Interviewer: The target is 23674_t:CDS:1, from Fungi incertae sedis: MFSTRRQLEKRTGKSGTPRKVKSYDFNRLEYLQQLVTEYQDTRDQEAKYQILANLVNFAYDPINYNWLWQLNVVDLFLDTLTESDEKLKEFGLGGLCNLCLEKRNKEHIINYDGVPLIIQCLHDKNEEIMLSAITTLMFLLTDNEENEDILSESVKKRLEHLAQLENKRLKNLATIFLQDYFSKT

The starting minibinder is: MKVKYLKLPEEDYYVRIAQLLVLKYIYEKYGISEKFPGLEEEIKEYEEKEKRNKEILKEQEKSI

The two are predicted to dock like this:
Amino acid sequence: MFSTRRQLEKRTGKSGTPRKVKSYDFNRLEYLQQLVTEYQDTRDQEAKYQILANLVNFAYDPINYNWLWQLNVVDLFLDTLTESDEKLKEFGLGGLCNLCLEKRNKEHIINYDGVPLIIQCLHDKNEEIMLSAITTLMFLLTDNEENEDILSESVKKRLEHLAQLENKRLKNLATIFLQDYFSKT
Amino acid sequence: MKVKYLKLPEEDYYVRIAQLLVLKYIYEKYGISEKFPGLEEEIKEYEEKEKRNKEILKEQEKSI
Repeated sequence: MFSTRRQLEKRTGKSGTPRKVKSYDFNRLEYLQQLVTEYQDTRDQEAKYQILANLVNFAYDPINYNWLWQLNVVDLFLDTLTESDEKLKEFGLGGLCNLCLEKRNKEHIINYDGVPLIIQCLHDKNEEIMLSAITTLMFLLTDNEENEDILSESVKKRLEHLAQLENKRLKNLATIFLQDYFSKT
Repeated sequence: MKVKYLKLPEEDYYVRIAQLLVLKYIYEKYGISEKFPGLEEEIKEYEEKEKRNKEILKEQEKSI
């Protein structure tokens, strides 16, 4: 519970520190923590969807990256990838797609077994999940072009299949992935 | 339920920034190309979603 610490910081603002400038940072961390806690605790499935979607949208804006990192939201998103609930999986992977732009989150996903989970999503039936998987894997390779799990024959074959589909969205992403990371071999 | 959050309509739940960046990268590199059909239209759709998402984020900030 953050409330006692936040109240203490309000009182210390009397020392002439511009409280207005600093208070939104502490309110944001407290608020995001409350979202994470409620996501984990709620039994209301619609609330669970809504809270996860709200977290994904905060992850869209890089100004939130430090707060989301402190709260381990990348792990919360990774945990959705093994869920049977398709909406949770879609939203969590969308959140990873947003967070993977930051180097800390890329390294965390790679070092803590996220890559096999995201590769599995290339085989999903949900178009949005497949699109997010292609995009996330591509950004995980930025600065990590030696990742043998991503640059595997099985991933190549799956992308080749997706690149031949009539679905333009999947085709375009799979095509550029193959061209930039697989055509050298 | 202790925390207020923005109730989002199902079609507007979230936007992915990385996907838009990849589409823009393709467009900058290849322009209008038969290799990447429908790219300009897809980018426009994502830019409209980004615009709506920024408005949604402003509304979510009111919960803070």

Every structure and every effect on binding discussed here comes from computation, not experiment.

Does the binder mutation Q19I make it a weaker binder?

Designer: Not weaker; it is predicted to be stronger. Q19, in the binder's first helix, lies against target L173, whereas isoleucine meets target L131 and T135. A branched hydrocarbon probably suits that largely nonpolar patch better than a polar amide. This mutant becomes the working design.

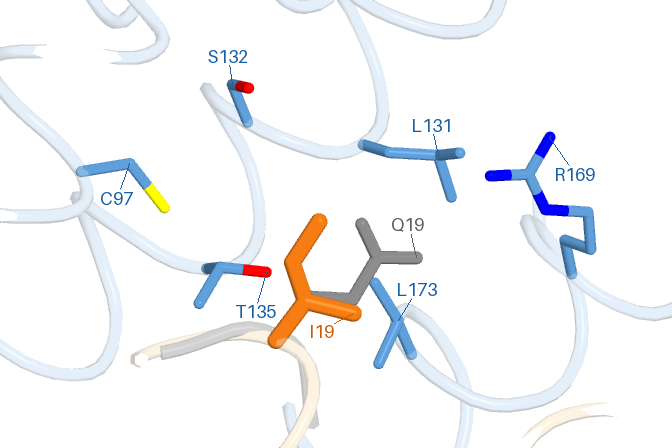
Q19I near target L131, T135 and L173, with the old side chain gray, the new one orange and target residues blue. In every panel, a dashed line is a polar contact in that particular model; only those that persist from model to model count as bonds in the text.

Interviewer: Are K7T and Y25F together harmful or helpful to the complex?

Designer: Neither; the prediction is roughly neutral, so neither is kept. Binder loop position 7 only grazes target Q50 either way. In the first helix, removing the hydroxyl of Y25 costs a hydrogen bond to target D180, but the ring still rests on target F2 and I176, which may be its more useful role.

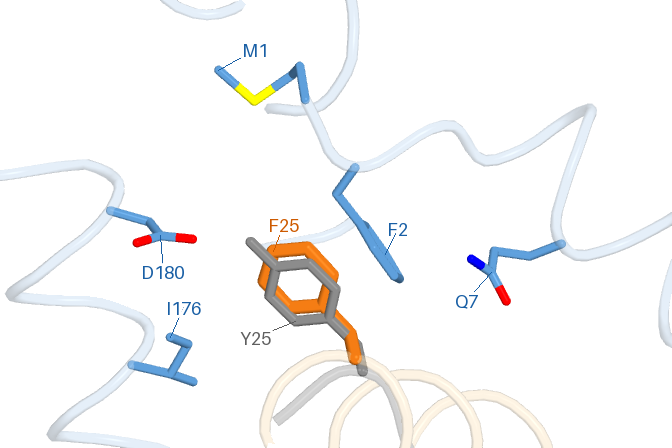
Y25F beside target F2, I176 and D180.

Interviewer: Would K58A disrupt binding?

Designer: No, modelled binding looks undisturbed. Neither lysine nor alanine at this second-helix position has a lasting contact with the target. The working design keeps K58.

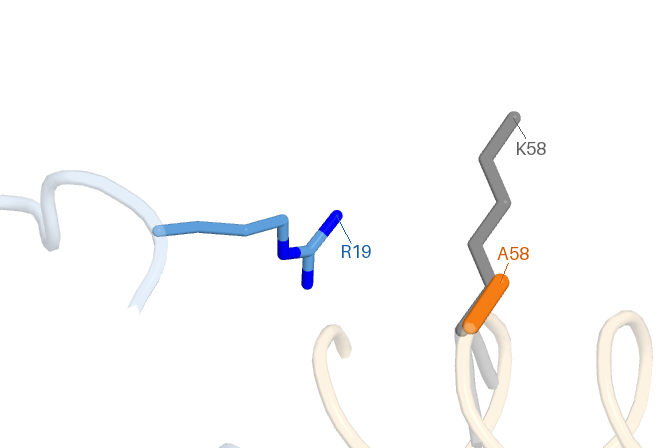
K58A with target R19.

Interviewer: What is the expected outcome of I26V?

Designer: Probably unchanged binding. Valine is one carbon smaller but still reaches target I176 from the binder's first helix, so that carbon seems dispensable. With no advantage to the swap, I26 stays.

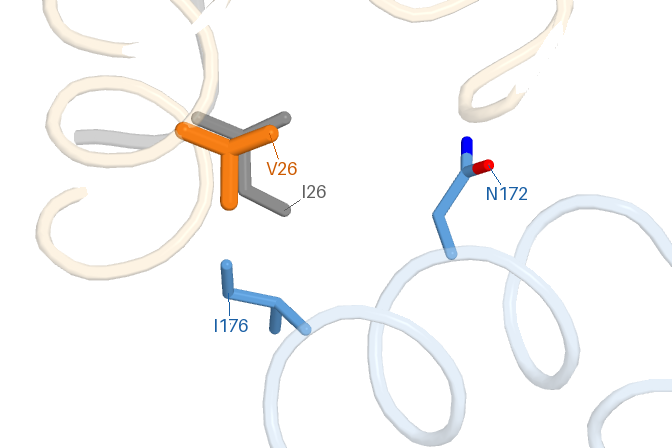
I26V near target N172 and I176.

Interviewer: Might F36G weaken the binder?

Designer: Yes, it is predicted to be far weaker, and F36 stays. This binder loop ring sits against target N172, T175 and I176, while glycine holds no steady contact. The binder also shifts, and its distant Y13 and Y14 lose hydrogen bonds to target N57 and E90. I infer that the ring helps anchor the whole pose, though glycine's flexibility may contribute to the loss.

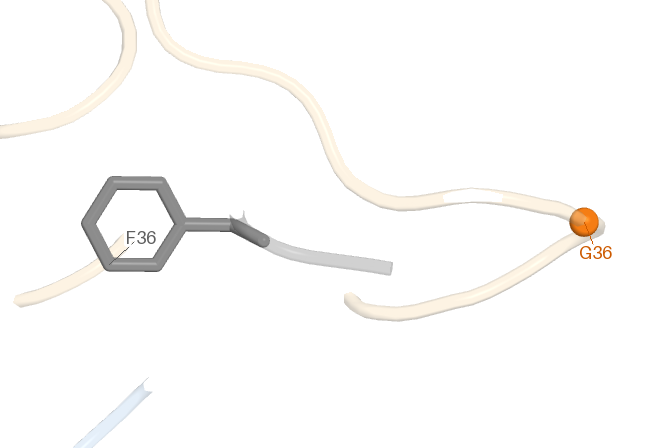
F36G, with the old binder laid onto the new pose and no target residue close enough to draw.

Interviewer: Does N53I help or harm the complex?

Designer: Neither, by the prediction. This second-helix position trades contact with target Y60 for contact with target N57, apparently an even exchange. The mutation is left out.

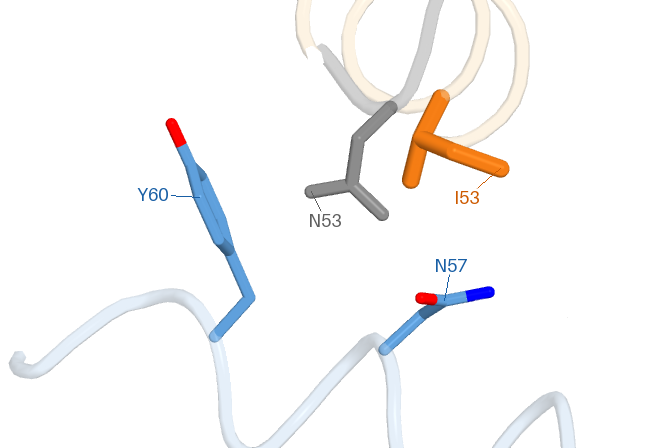
N53I with target N57 and Y60.

Interviewer: Would A18P with L21E disrupt binding?

Designer: No, computed binding is about the same. Both lie in the first helix. Proline keeps alanine's contacts with target C97 and F139. Glutamate gives up leucine's packing against target L101 but gains a salt bridge to target R11 and a hydrogen bond to target Y60. Meanwhile, binder L8 and Y13 lose some contacts, so gains and losses may cancel. Neither mutation is kept.

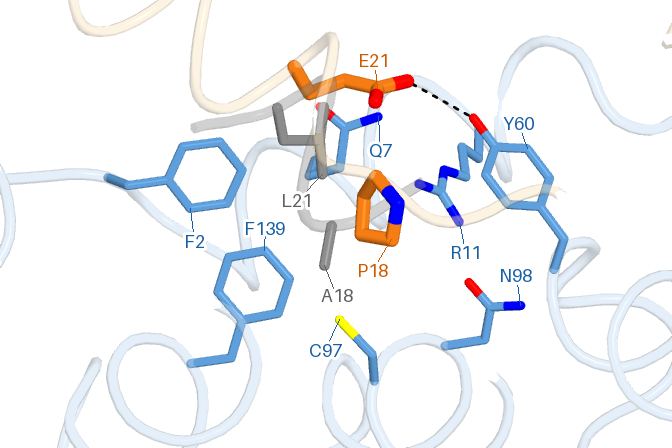
A18P and L21E among target R11, Y60, C97 and F139.

Interviewer: What should we expect from K7T with E42Q?

Designer: Probably improved binding, and both join the working design. Threonine, like lysine, only brushes target Q50. In the second helix, Q42 still lies against target R169 but replaces the salt bridge to it with a hydrogen bond to target N172. That is the more visible change, but neither mutation appears alone, so the credit belongs to the pair.

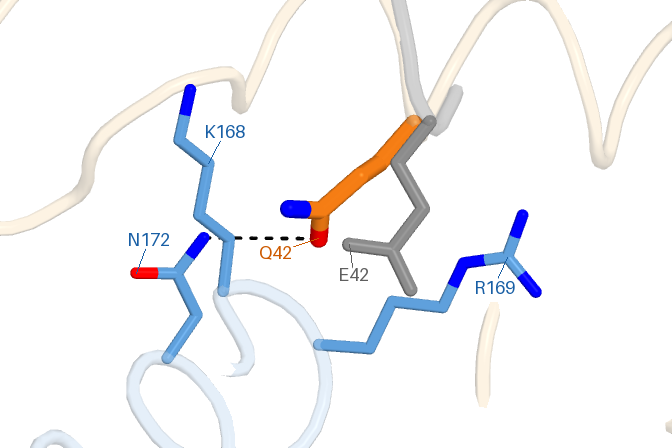
E42Q near target K168, R169 and N172.

Interviewer: Is the mutant with E10Q and L39E a weaker binder?

Designer: Yes, much weaker in the prediction, so both are dropped. Binder E10, in a loop, and L39, in the second helix, lose only glancing contacts with target K87 and N172, respectively. Binder Y5, K35 and P37 also lose some packing. These changes hardly explain so large a fall. A charge replacing leucine might unsettle the binder near its F36 loop, but the two effects cannot be separated.

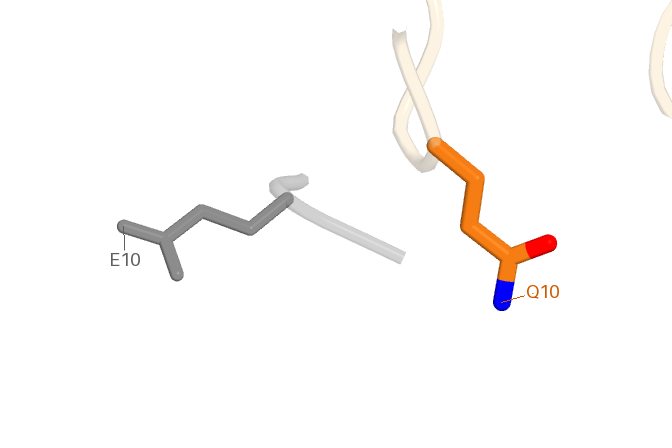
E10Q, with the old binder overlaid on the new pose and no target residue near enough to show.

Interviewer: Is V15F harmful or helpful?

Designer: Helpful, as modelled, and it enters the working design. Both residues at this loop position touch target Y60 and hydrogen-bond through the backbone to target N98. The larger aromatic side chain may cover the tyrosine better, although its partners are unchanged. Elsewhere, binder Q60 gains a hydrogen bond to target N57.

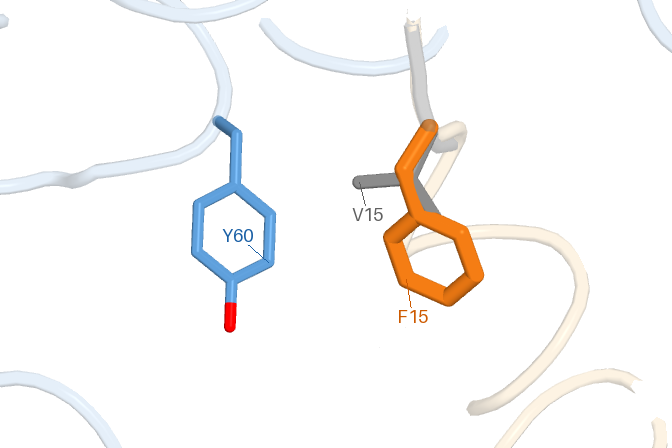
V15F beside target Y60.

Interviewer: Would Y13W disrupt binding?

Designer: No, predicted binding holds level. In this binder loop, tryptophan loses tyrosine's hydrogen bond to target K87 but preserves the packing against target A53, K87 and F91 and the backbone bond to target N57. The bigger ring brings no evident benefit, so Y13 stays.

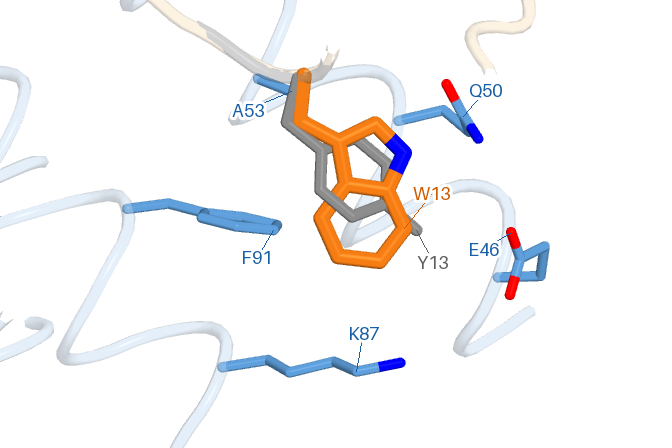
Y13W among target A53, K87 and F91.

Interviewer: What is the expected effect of Q60M?

Designer: Probably no change in binding. From the second helix, glutamine hydrogen-bonds to target N54 and N57 and leans on target F58. Methionine lies against those same residues without the hydrogen bonds, so its packing may compensate. The working design retains Q60.

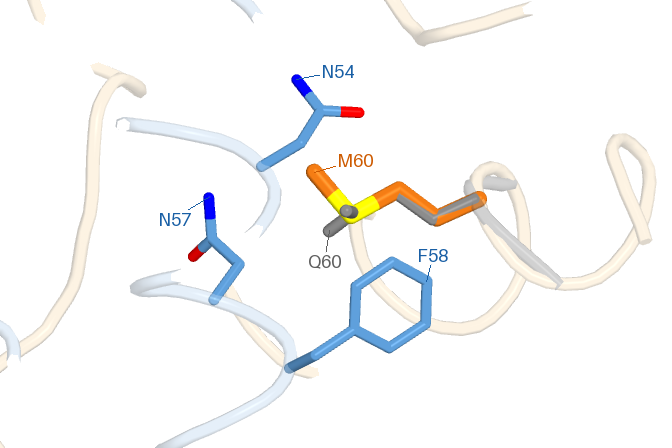
Q60M near target N54, N57 and F58.

Interviewer: Do L57F and E61L together make a weaker binder?

Designer: Yes, predicted binding is weaker, and neither is kept. In the second helix, L57 spans target N57, F58 and Y60, while phenylalanine holds only F58. Leucine at binder position 61 replaces a salt bridge to target R28 with faint contacts, and neighbouring binder Q60 loses some hydrogen bonds. Either poorer fit or the lost charge pair could be responsible.

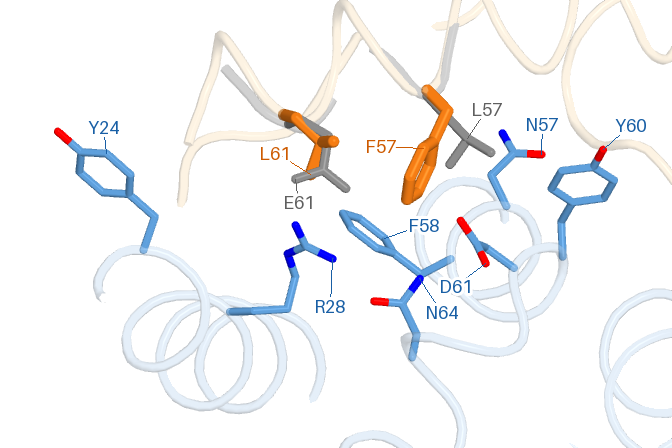
L57F and E61L with target R28, N57, F58 and Y60.

Interviewer: Does V22M harm or help?

Designer: It is computed to be roughly neutral. Methionine keeps this first-helix position's contacts with target M138, F139 and L173 and extends to target F2 and I176, while binder L21 loses touch with target F139. The longer reach yields no net gain, so V22 stays.

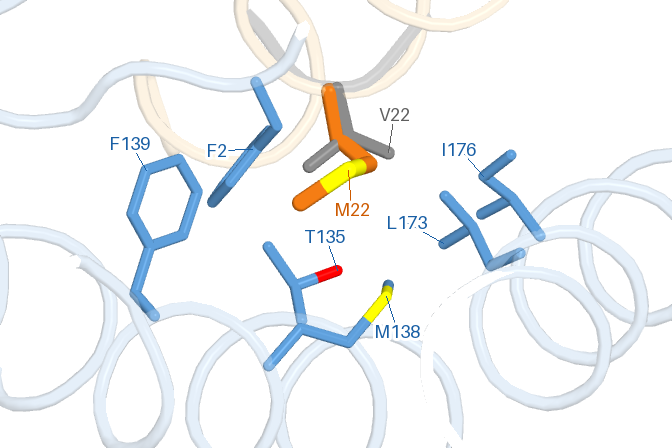
V22M among target F2, M138, F139, L173 and I176.

Interviewer: Would A18P on its own disrupt binding?

Designer: No, it looks undisturbed in the model. Proline adds target N98 and L101 to alanine's partners, target C97 and F139. It is probably tolerated because it sits in the helix's first turn, where no backbone NH is needed for helical hydrogen bonding. The working design keeps alanine.

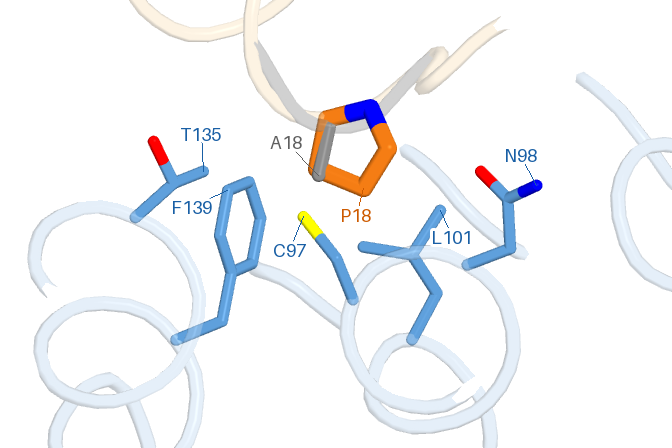
A18P near target C97, N98, L101 and F139.

Interviewer: What is expected of Y30W with S63W?

Designer: Probably unchanged binding. The ring at binder position 30, in the first helix, moves from target I176 to Q179, and position 63, in the second, meets target Y31 with either side chain. The added bulk seems to offer little, and neither is carried forward.

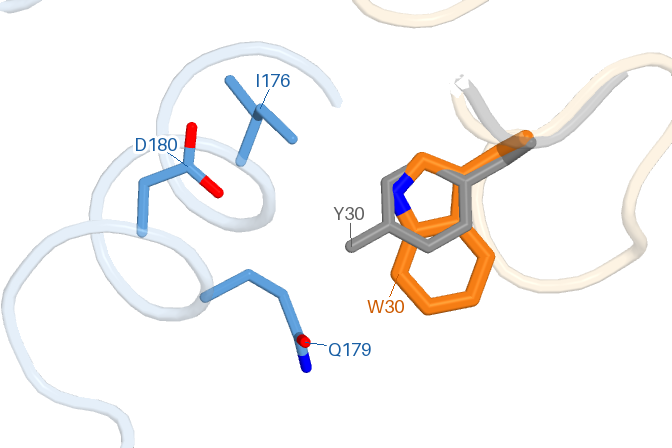
Y30W beside target I176, Q179 and D180.

Interviewer: Does Y13I weaken the binder?

Designer: Not weaker, just equivalent in the prediction, so Y13 stays. Isoleucine loses the contacts with target K87 but keeps target A53 and F91 and the backbone bond to target N57, while binder L8 and F15 gain contacts. Together with Y13W, this suggests that a sizeable hydrophobic side chain suffices here, aromatic or not.

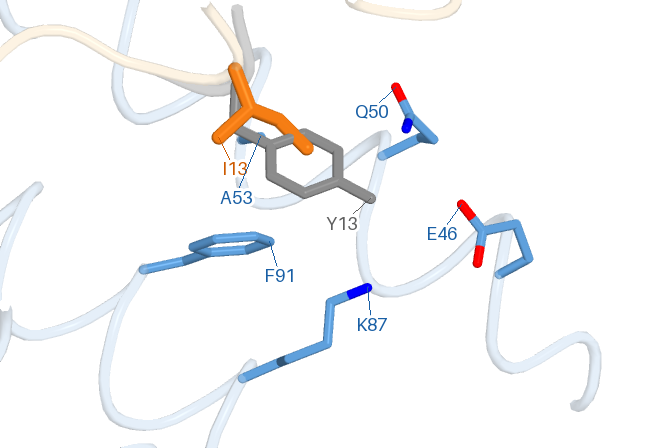
Y13I among target A53, K87 and F91.

Interviewer: Which design ranks best overall?

Designer: The one carrying K7T, V15F, Q19I and E42Q, predicted to bind far better than the start: MKVKYLTLPEEDYYFRIAILLVLKYIYEKYGISEKFPGLEEQIKEYEEKEKRNKEILKEQEKSI

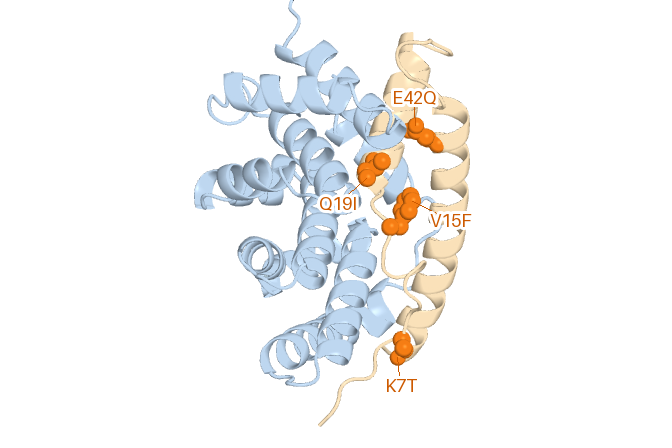
The whole final complex, target pale blue and binder pale orange, with side chains that differ from the start as orange spheres.

Interviewer: What does this target want from a binder?

Designer: The predictions favor hydrophobic side chains at key binder positions: isoleucine at 19 against target L131 and T135, phenylalanine at 15 against target Y60, and phenylalanine at 36 against target N172, T175 and I176. Binder positions 13, 18, 22 and 26 accept the other nonpolar residues tried, without gain. Binder Q42 is favored in company with T7.

Polar contacts surround that packing: binder R16 pairs with target E128, binder K29 with target D180, and binder Y14 with target E90, though no mutant tests them.

The predictions argue against stripping the binder's side chain at 36, combining E10Q with L39E, or combining L57F with E61L. They favor keeping binder L57 and E61 as a pair, and likewise E10 and L39, however little those last two touch the target.